A flat protein face built from β-strands offers a binder no obvious pocket, and when histidines, charged groups and greasy side chains lie side by side on it, shape and charge have to be matched together. That was the problem posed by this site on osmotically inducible protein OsmC from an unclassified Chloroflexota organism (the sequence may be one domain of the protein). The binder was a nanobody, numbered sequentially along its chain rather than by an antibody scheme. All structures were modelled, and effects on binding were predicted from those interfaces, not measured.

Target sequence: MGPVTVRWVEGTMQLASDSNGTSIVIGWSPDPEHRWAGVKASDLLLISAAACAAHDVIEILRKKREPLIKLKVICSGEQQPDPPYTFTHIHLHYMAKGAVKPRSLERAIDLSENNYCSVISTLRPGVPITSDYEIVE

Starting nanobody: QVQLQESGGGLVQPGGSLRLSCAASGFISKNYPMRWYRQAPGEEREFVAFISSSGSRTNYADSVKGRFTISRDNGKNTLYLQMNSLKPEDTAVYFCVALDEKKGFSWGQGTQVTVSS

Each variant was built on the reference, the best design up to that point. All swaps were in the binder.

With Phe50→Thr installed in CDR2, the nanobody was predicted to be a far inferior binder. The ring had lain against the target's His93 and Asp132, and without it no reliable pose emerged. Threonine was probably too small to cover that surface.

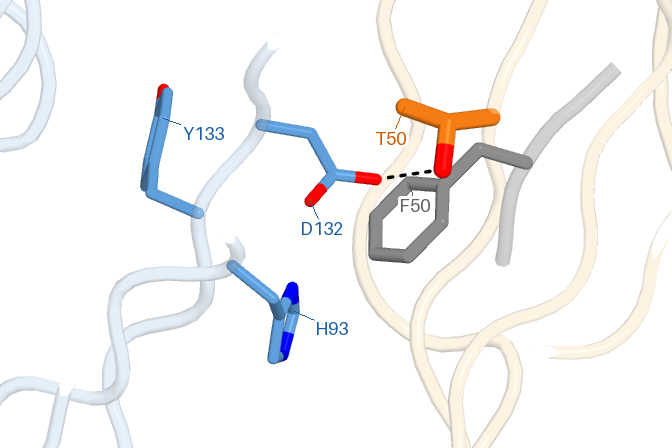
Phe50→Thr beside target His93, Asp132 and Tyr133, with the old side chain gray, the new one orange and target residues blue. Here and below, any dashes link polar atoms that lie close in one sampled model; a bond that most other predictions lack is treated as absent in the text.

When Ser53→His and Arg57→Val in CDR2 were applied with Gly104→Asn in CDR3, binding was expected to weaken sharply. Ser53 had hydrogen-bonded to the target's Glu134, Arg57 had rested on its Tyr133, and Gly104 had grazed its Ser76. The variant found no dependable placement, and no single swap could be blamed.

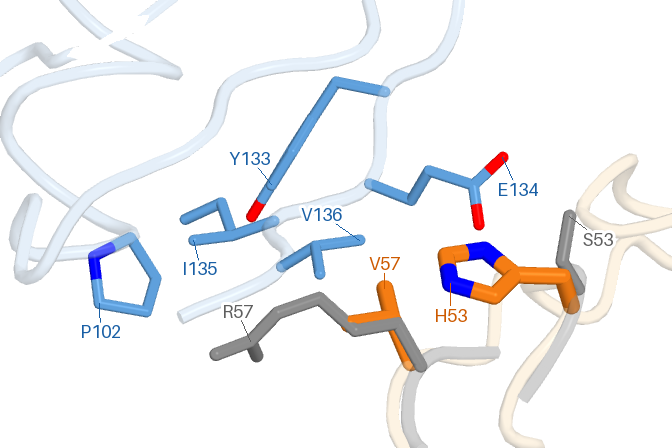
Arg57→Val and Ser53→His, overlaid on the earlier pose near target Tyr133, Glu134 and Ile135.

One would expect the variant combining Lys30→Ser in CDR1, Arg57→Phe and Phe105→Leu in CDR3 to bind far more tightly, and it became the reference. Position 30 had no stable contact either way. Phe57 extended the arginine's contact with target Tyr133 to Glu134 and Ile135, as might suit a flat ring lying along a strand. Leu105 kept target His91 but gave up Ser76.

Nearby, the binder's Arg35 left target His91 to hydrogen-bond with His93, and its Pro33 stopped packing on His93. Framework Tyr37 gained contact with target Thr130 and a hydrogen bond to the Ser131 backbone. The improvement belonged to the swaps as a set.

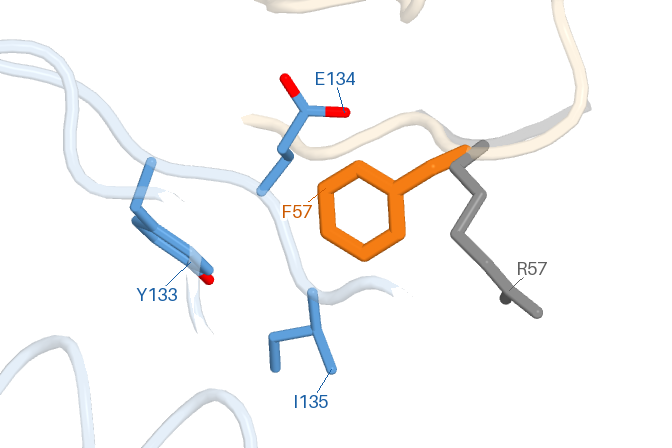
Arg57→Phe against target Tyr133, Glu134 and Ile135, with the old binder overlaid on the new pose.

With Asn31→Asp in CDR1, the model suggested better binding, and the swap was carried forward. Neither residue touched the target consistently, so the contacts did not explain the gain.

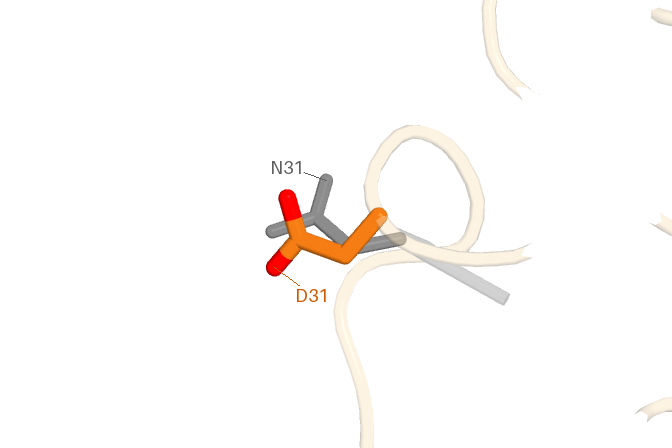
Asn31→Asp, with no target residue near enough to be drawn.

Phe50→Trp was predicted to give a much poorer binder. Phe50 by then sat against target His93 and Glu134, and tryptophan yielded no trustworthy pose. Since threonine had also fared badly, the position seemed to need a particular size and shape, which the larger ring may have exceeded.

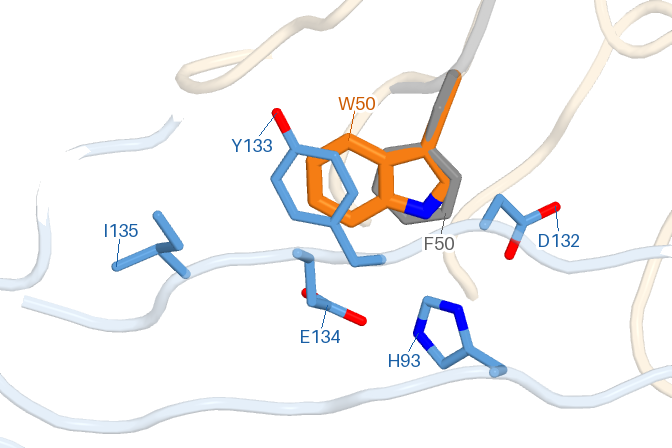
Phe50→Trp, overlaid on the earlier pose near target His93, Asp132 and Glu134.

When Leu105→Phe restored the starting residue, the modelled association weakened greatly. The ring reached beyond target His91 to Ser76, Gly77, Glu78 and His89. However, the binder's Tyr37 traded its hydrogen bonds with the Ser131 backbone and Asp132 for ones with His91 and Thr130, and its Asn59 lost a hydrogen bond to target Tyr133. The extra bulk apparently shifted the binder off a better arrangement, so touching more surface did not help.

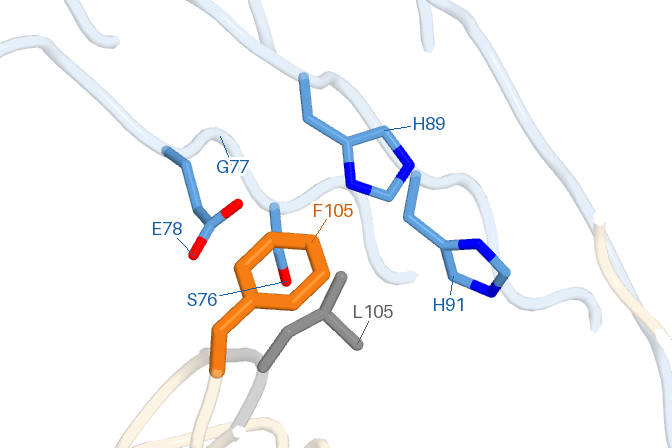
Leu105→Phe among target Ser76, Gly77, Glu78, His89 and His91.

The CDR3 variant Leu99→Ile was expected to bind more weakly than the reference. Leucine had lain on target Ile74 and His93, whereas isoleucine met His91 instead, and the binder's Leu105 picked up target Glu78. Branching closer to the backbone probably cost the side chain its reach to the hydrophobic Ile74.

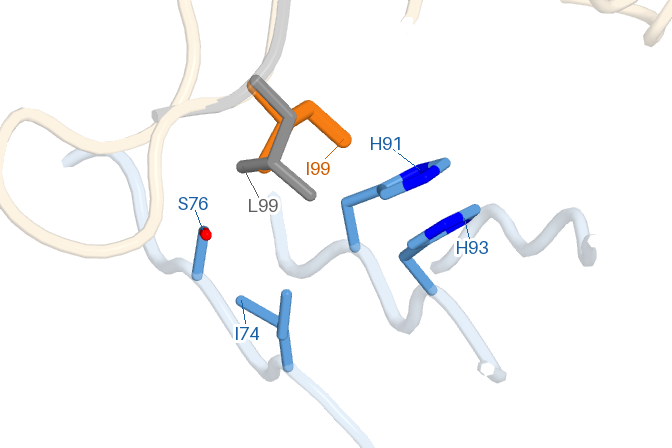
Leu99→Ile near target Ile74, Ser76, His91 and His93.

With Phe50→Pro in place, computed binding was far worse. No credible pose remained to replace the ring's packing on target His93 and Glu134. Proline lacks that broad face and may also have distorted the binder's own strand.

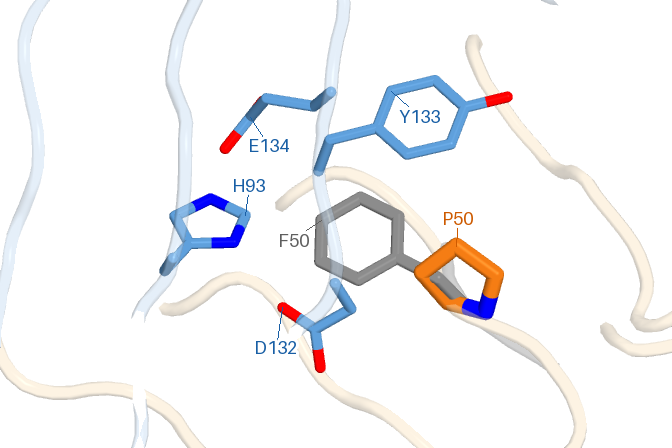
Phe50→Pro, overlaid on the earlier pose near target His93, Asp132 and Glu134.

With Ser52→Thr in CDR2, Gly104→Lys and Leu105→Ile installed, the binder was predicted to be markedly inferior. Ser52 and Gly104 had only brushed target Glu134 and Ser76, respectively, while Leu105 had rested on His91. The model could not place this variant with confidence. Added bulk or altered branching might have been responsible, but this variant could not separate them.

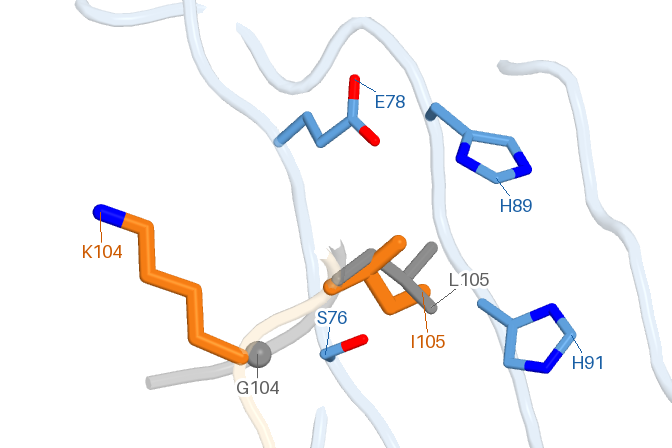
Leu105→Ile and Gly104→Lys, overlaid on the earlier pose near target Ser76, Glu78, His89 and His91.

When Arg35→Lys in CDR1 was applied with Phe57→Ile and Leu105→Thr, predicted binding fell steeply and the pose became uncertain. Arg35 had formed a salt bridge with target Asp132 and a hydrogen bond with His93. Lysine kept the charge but lacked the branched guanidinium group that can serve both partners. The other swaps removed the ring along target Tyr133 to Ile135 and shortened the side chain on His91, so the cause stayed unresolved.

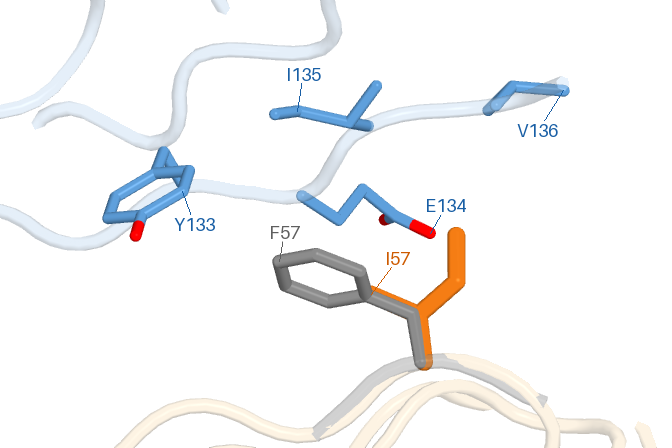
Phe57→Ile, overlaid on the earlier pose beside target Tyr133, Glu134, Ile135 and Val136.

One would expect the Arg35→Asp variant to hold the target far more loosely. The salt bridge and His93 hydrogen bond gave way to a carboxylate pressed against target Asp132, and the binder's Tyr37 also lost its hydrogen bond to that residue. Turning attraction into repulsion was the likely cause.

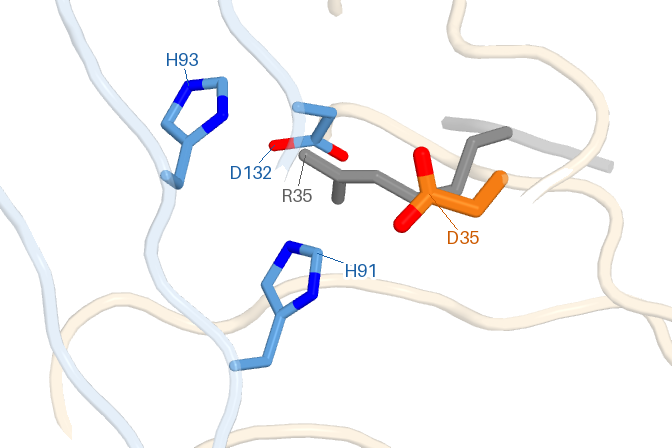
Arg35→Asp near target His91, His93 and Asp132.

With Ser52→Arg, Leu99→Phe and Leu105→Tyr together, the model pointed to much worse binding and offered no firm pose. A long cation replaced the serine by target Glu134, and rings replaced the leucines on Ile74, His93 and His91. Crowding was plausible, and would fit the earlier result with Phe105, though no swap was isolated.

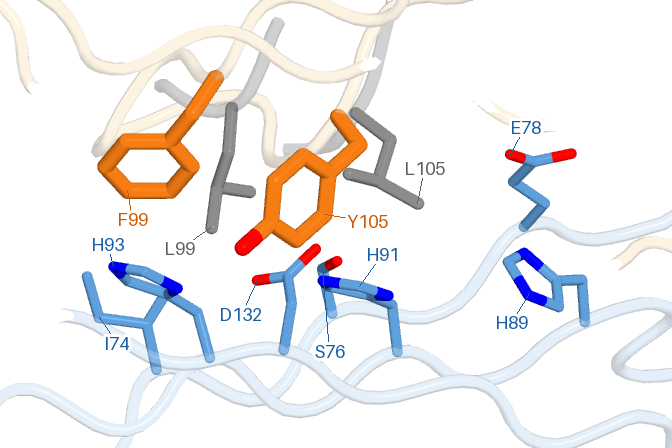
Leu105→Tyr and Leu99→Phe, overlaid on the earlier pose near target Ile74, Ser76, His91 and His93.

Ser52→Glu alone was predicted to make a far inferior binder. Where serine had scarcely touched target Glu134, glutamate brought a negative charge close to it. Repulsion probably contributed, and size may have too, since every variant enlarging this position had fared badly.

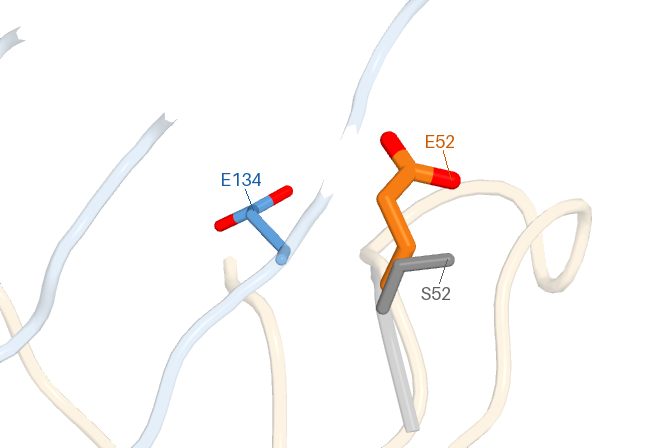
Ser52→Glu next to target Glu134.

When Pro33→Ser was applied in CDR1, binding was expected to strengthen, and this variant became the reference. Proline had just reached target Glu134, and serine lightly touched both Glu134 and His93. Elsewhere, the binder's Asp62 was no longer close to the like-charged target Glu106, while its Trp107 lost a hydrogen bond to Glu78. A less constrained loop may have let the binder settle differently, but the contacts gave no clear explanation.

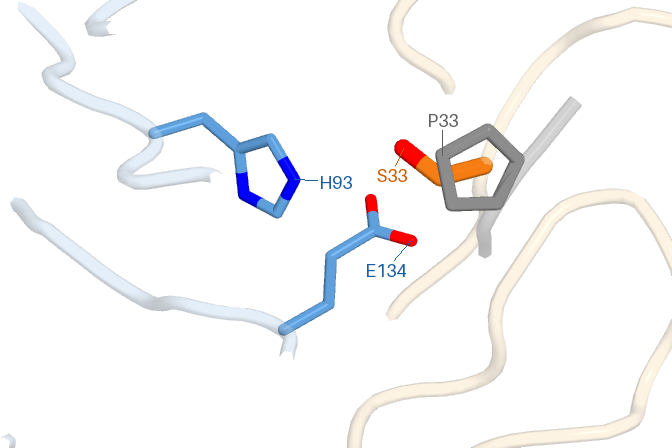
Pro33→Ser near target His93 and Glu134.

The variant carrying Ser33→Gly, Phe50→Lys and Leu105→Gln was expected to bind far more weakly, and it had no convincing pose. It removed the serine's light contacts and put polar chains where nonpolar ones had covered target His93, Glu134 and His91. Losing Phe50 might have sufficed, judging from the single swaps there.

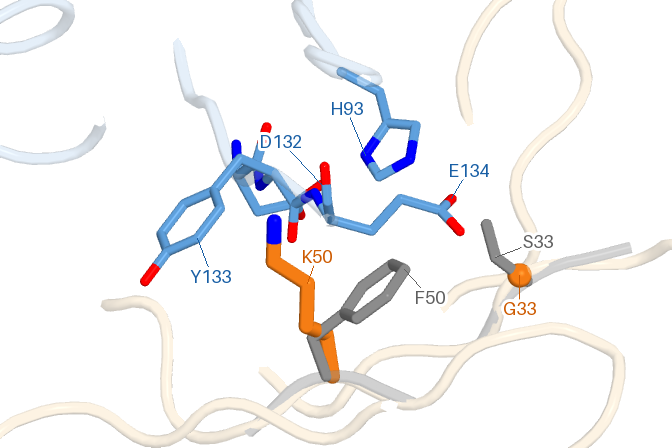
Phe50→Lys and Ser33→Gly, overlaid on the earlier pose near target His93, Asp132 and Glu134.

With Gly104→Lys alone, modelled binding was much worse and no reliable pose was found. Gly104 had no persistent target contact in this reference, so lost contacts were not the explanation. CDR3 may have needed glycine's backbone freedom or lack of bulk, consistent with the earlier variants bearing asparagine or lysine here.

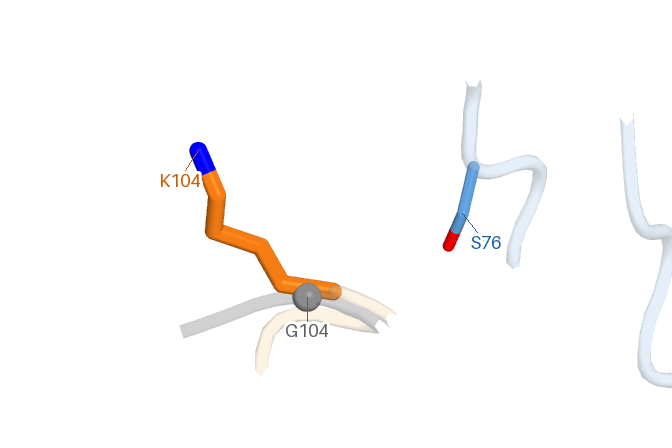
Gly104→Lys, overlaid on the earlier pose near target Ser76.

With Glu101→Asp installed in CDR3, the nanobody was predicted to be a far poorer binder, again without a dependable pose. Glutamate had packed against target Lys72 and Ile74 and formed a salt bridge with Lys72. Aspartate kept the charge but was one methylene shorter, probably too short to do both jobs.

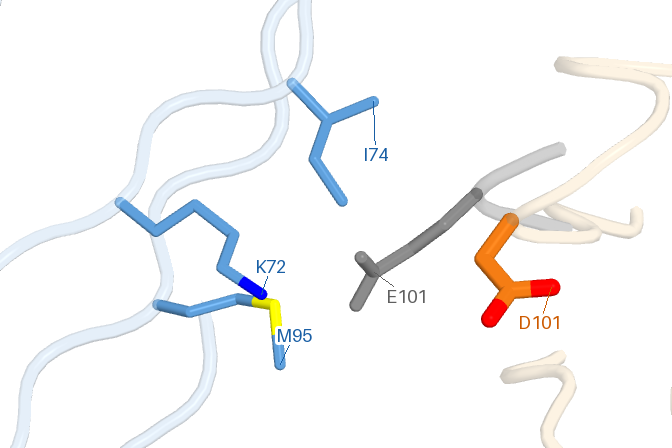
Glu101→Asp, overlaid on the earlier pose near target Lys72, Ile74 and Met95.

The best design overall carried Lys30→Ser, Asn31→Asp, Pro33→Ser, Arg57→Phe and Phe105→Leu. It was predicted to bind far better than the start, with a confidently modelled interface.

Final nanobody: QVQLQESGGGLVQPGGSLRLSCAASGFISSDYSMRWYRQAPGEEREFVAFISSSGSFTNYADSVKGRFTISRDNGKNTLYLQMNSLKPEDTAVYFCVALDEKKGLSWGQGTQVTVSS

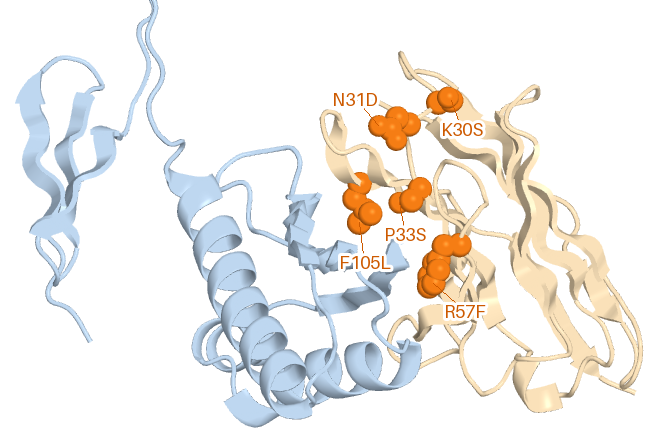
The final complex, with the target pale blue, the binder pale orange and side chains that differ from the start as orange spheres.

The predictions favored a binder that covered the target's histidines with closely sized nonpolar side chains: Phe50 on His93 and Glu134, Leu99 on Ile74 and His93, and Leu105 on His91. They also favored opposite charges with enough reach, namely Arg35 for target Asp132 and Glu101 for target Lys72. Phe57 lay along target Tyr133 to Ile135, although its benefit was never tested alone.

Unswapped binder residues completed the modelled interface. Tyr37 hydrogen-bonded to the target's Ser131 backbone and Asp132, Asn59 did so to Tyr133, and Phe47 and Trp107 rested on Asp132 and His89, respectively. Asp62 paired with target Arg103, though the binder's Lys65 left a like charge nearby. In CDR1, Asp31 and Ser33 were preferred for reasons that remained unclear.

The predictions argued against acids at binder positions 35 and 52, which faced target Asp132 and Glu134. They also disfavored every tested replacement of Phe50 or Gly104, a ring at 105, and even the conservative swaps Leu99→Ile and Glu101→Asp.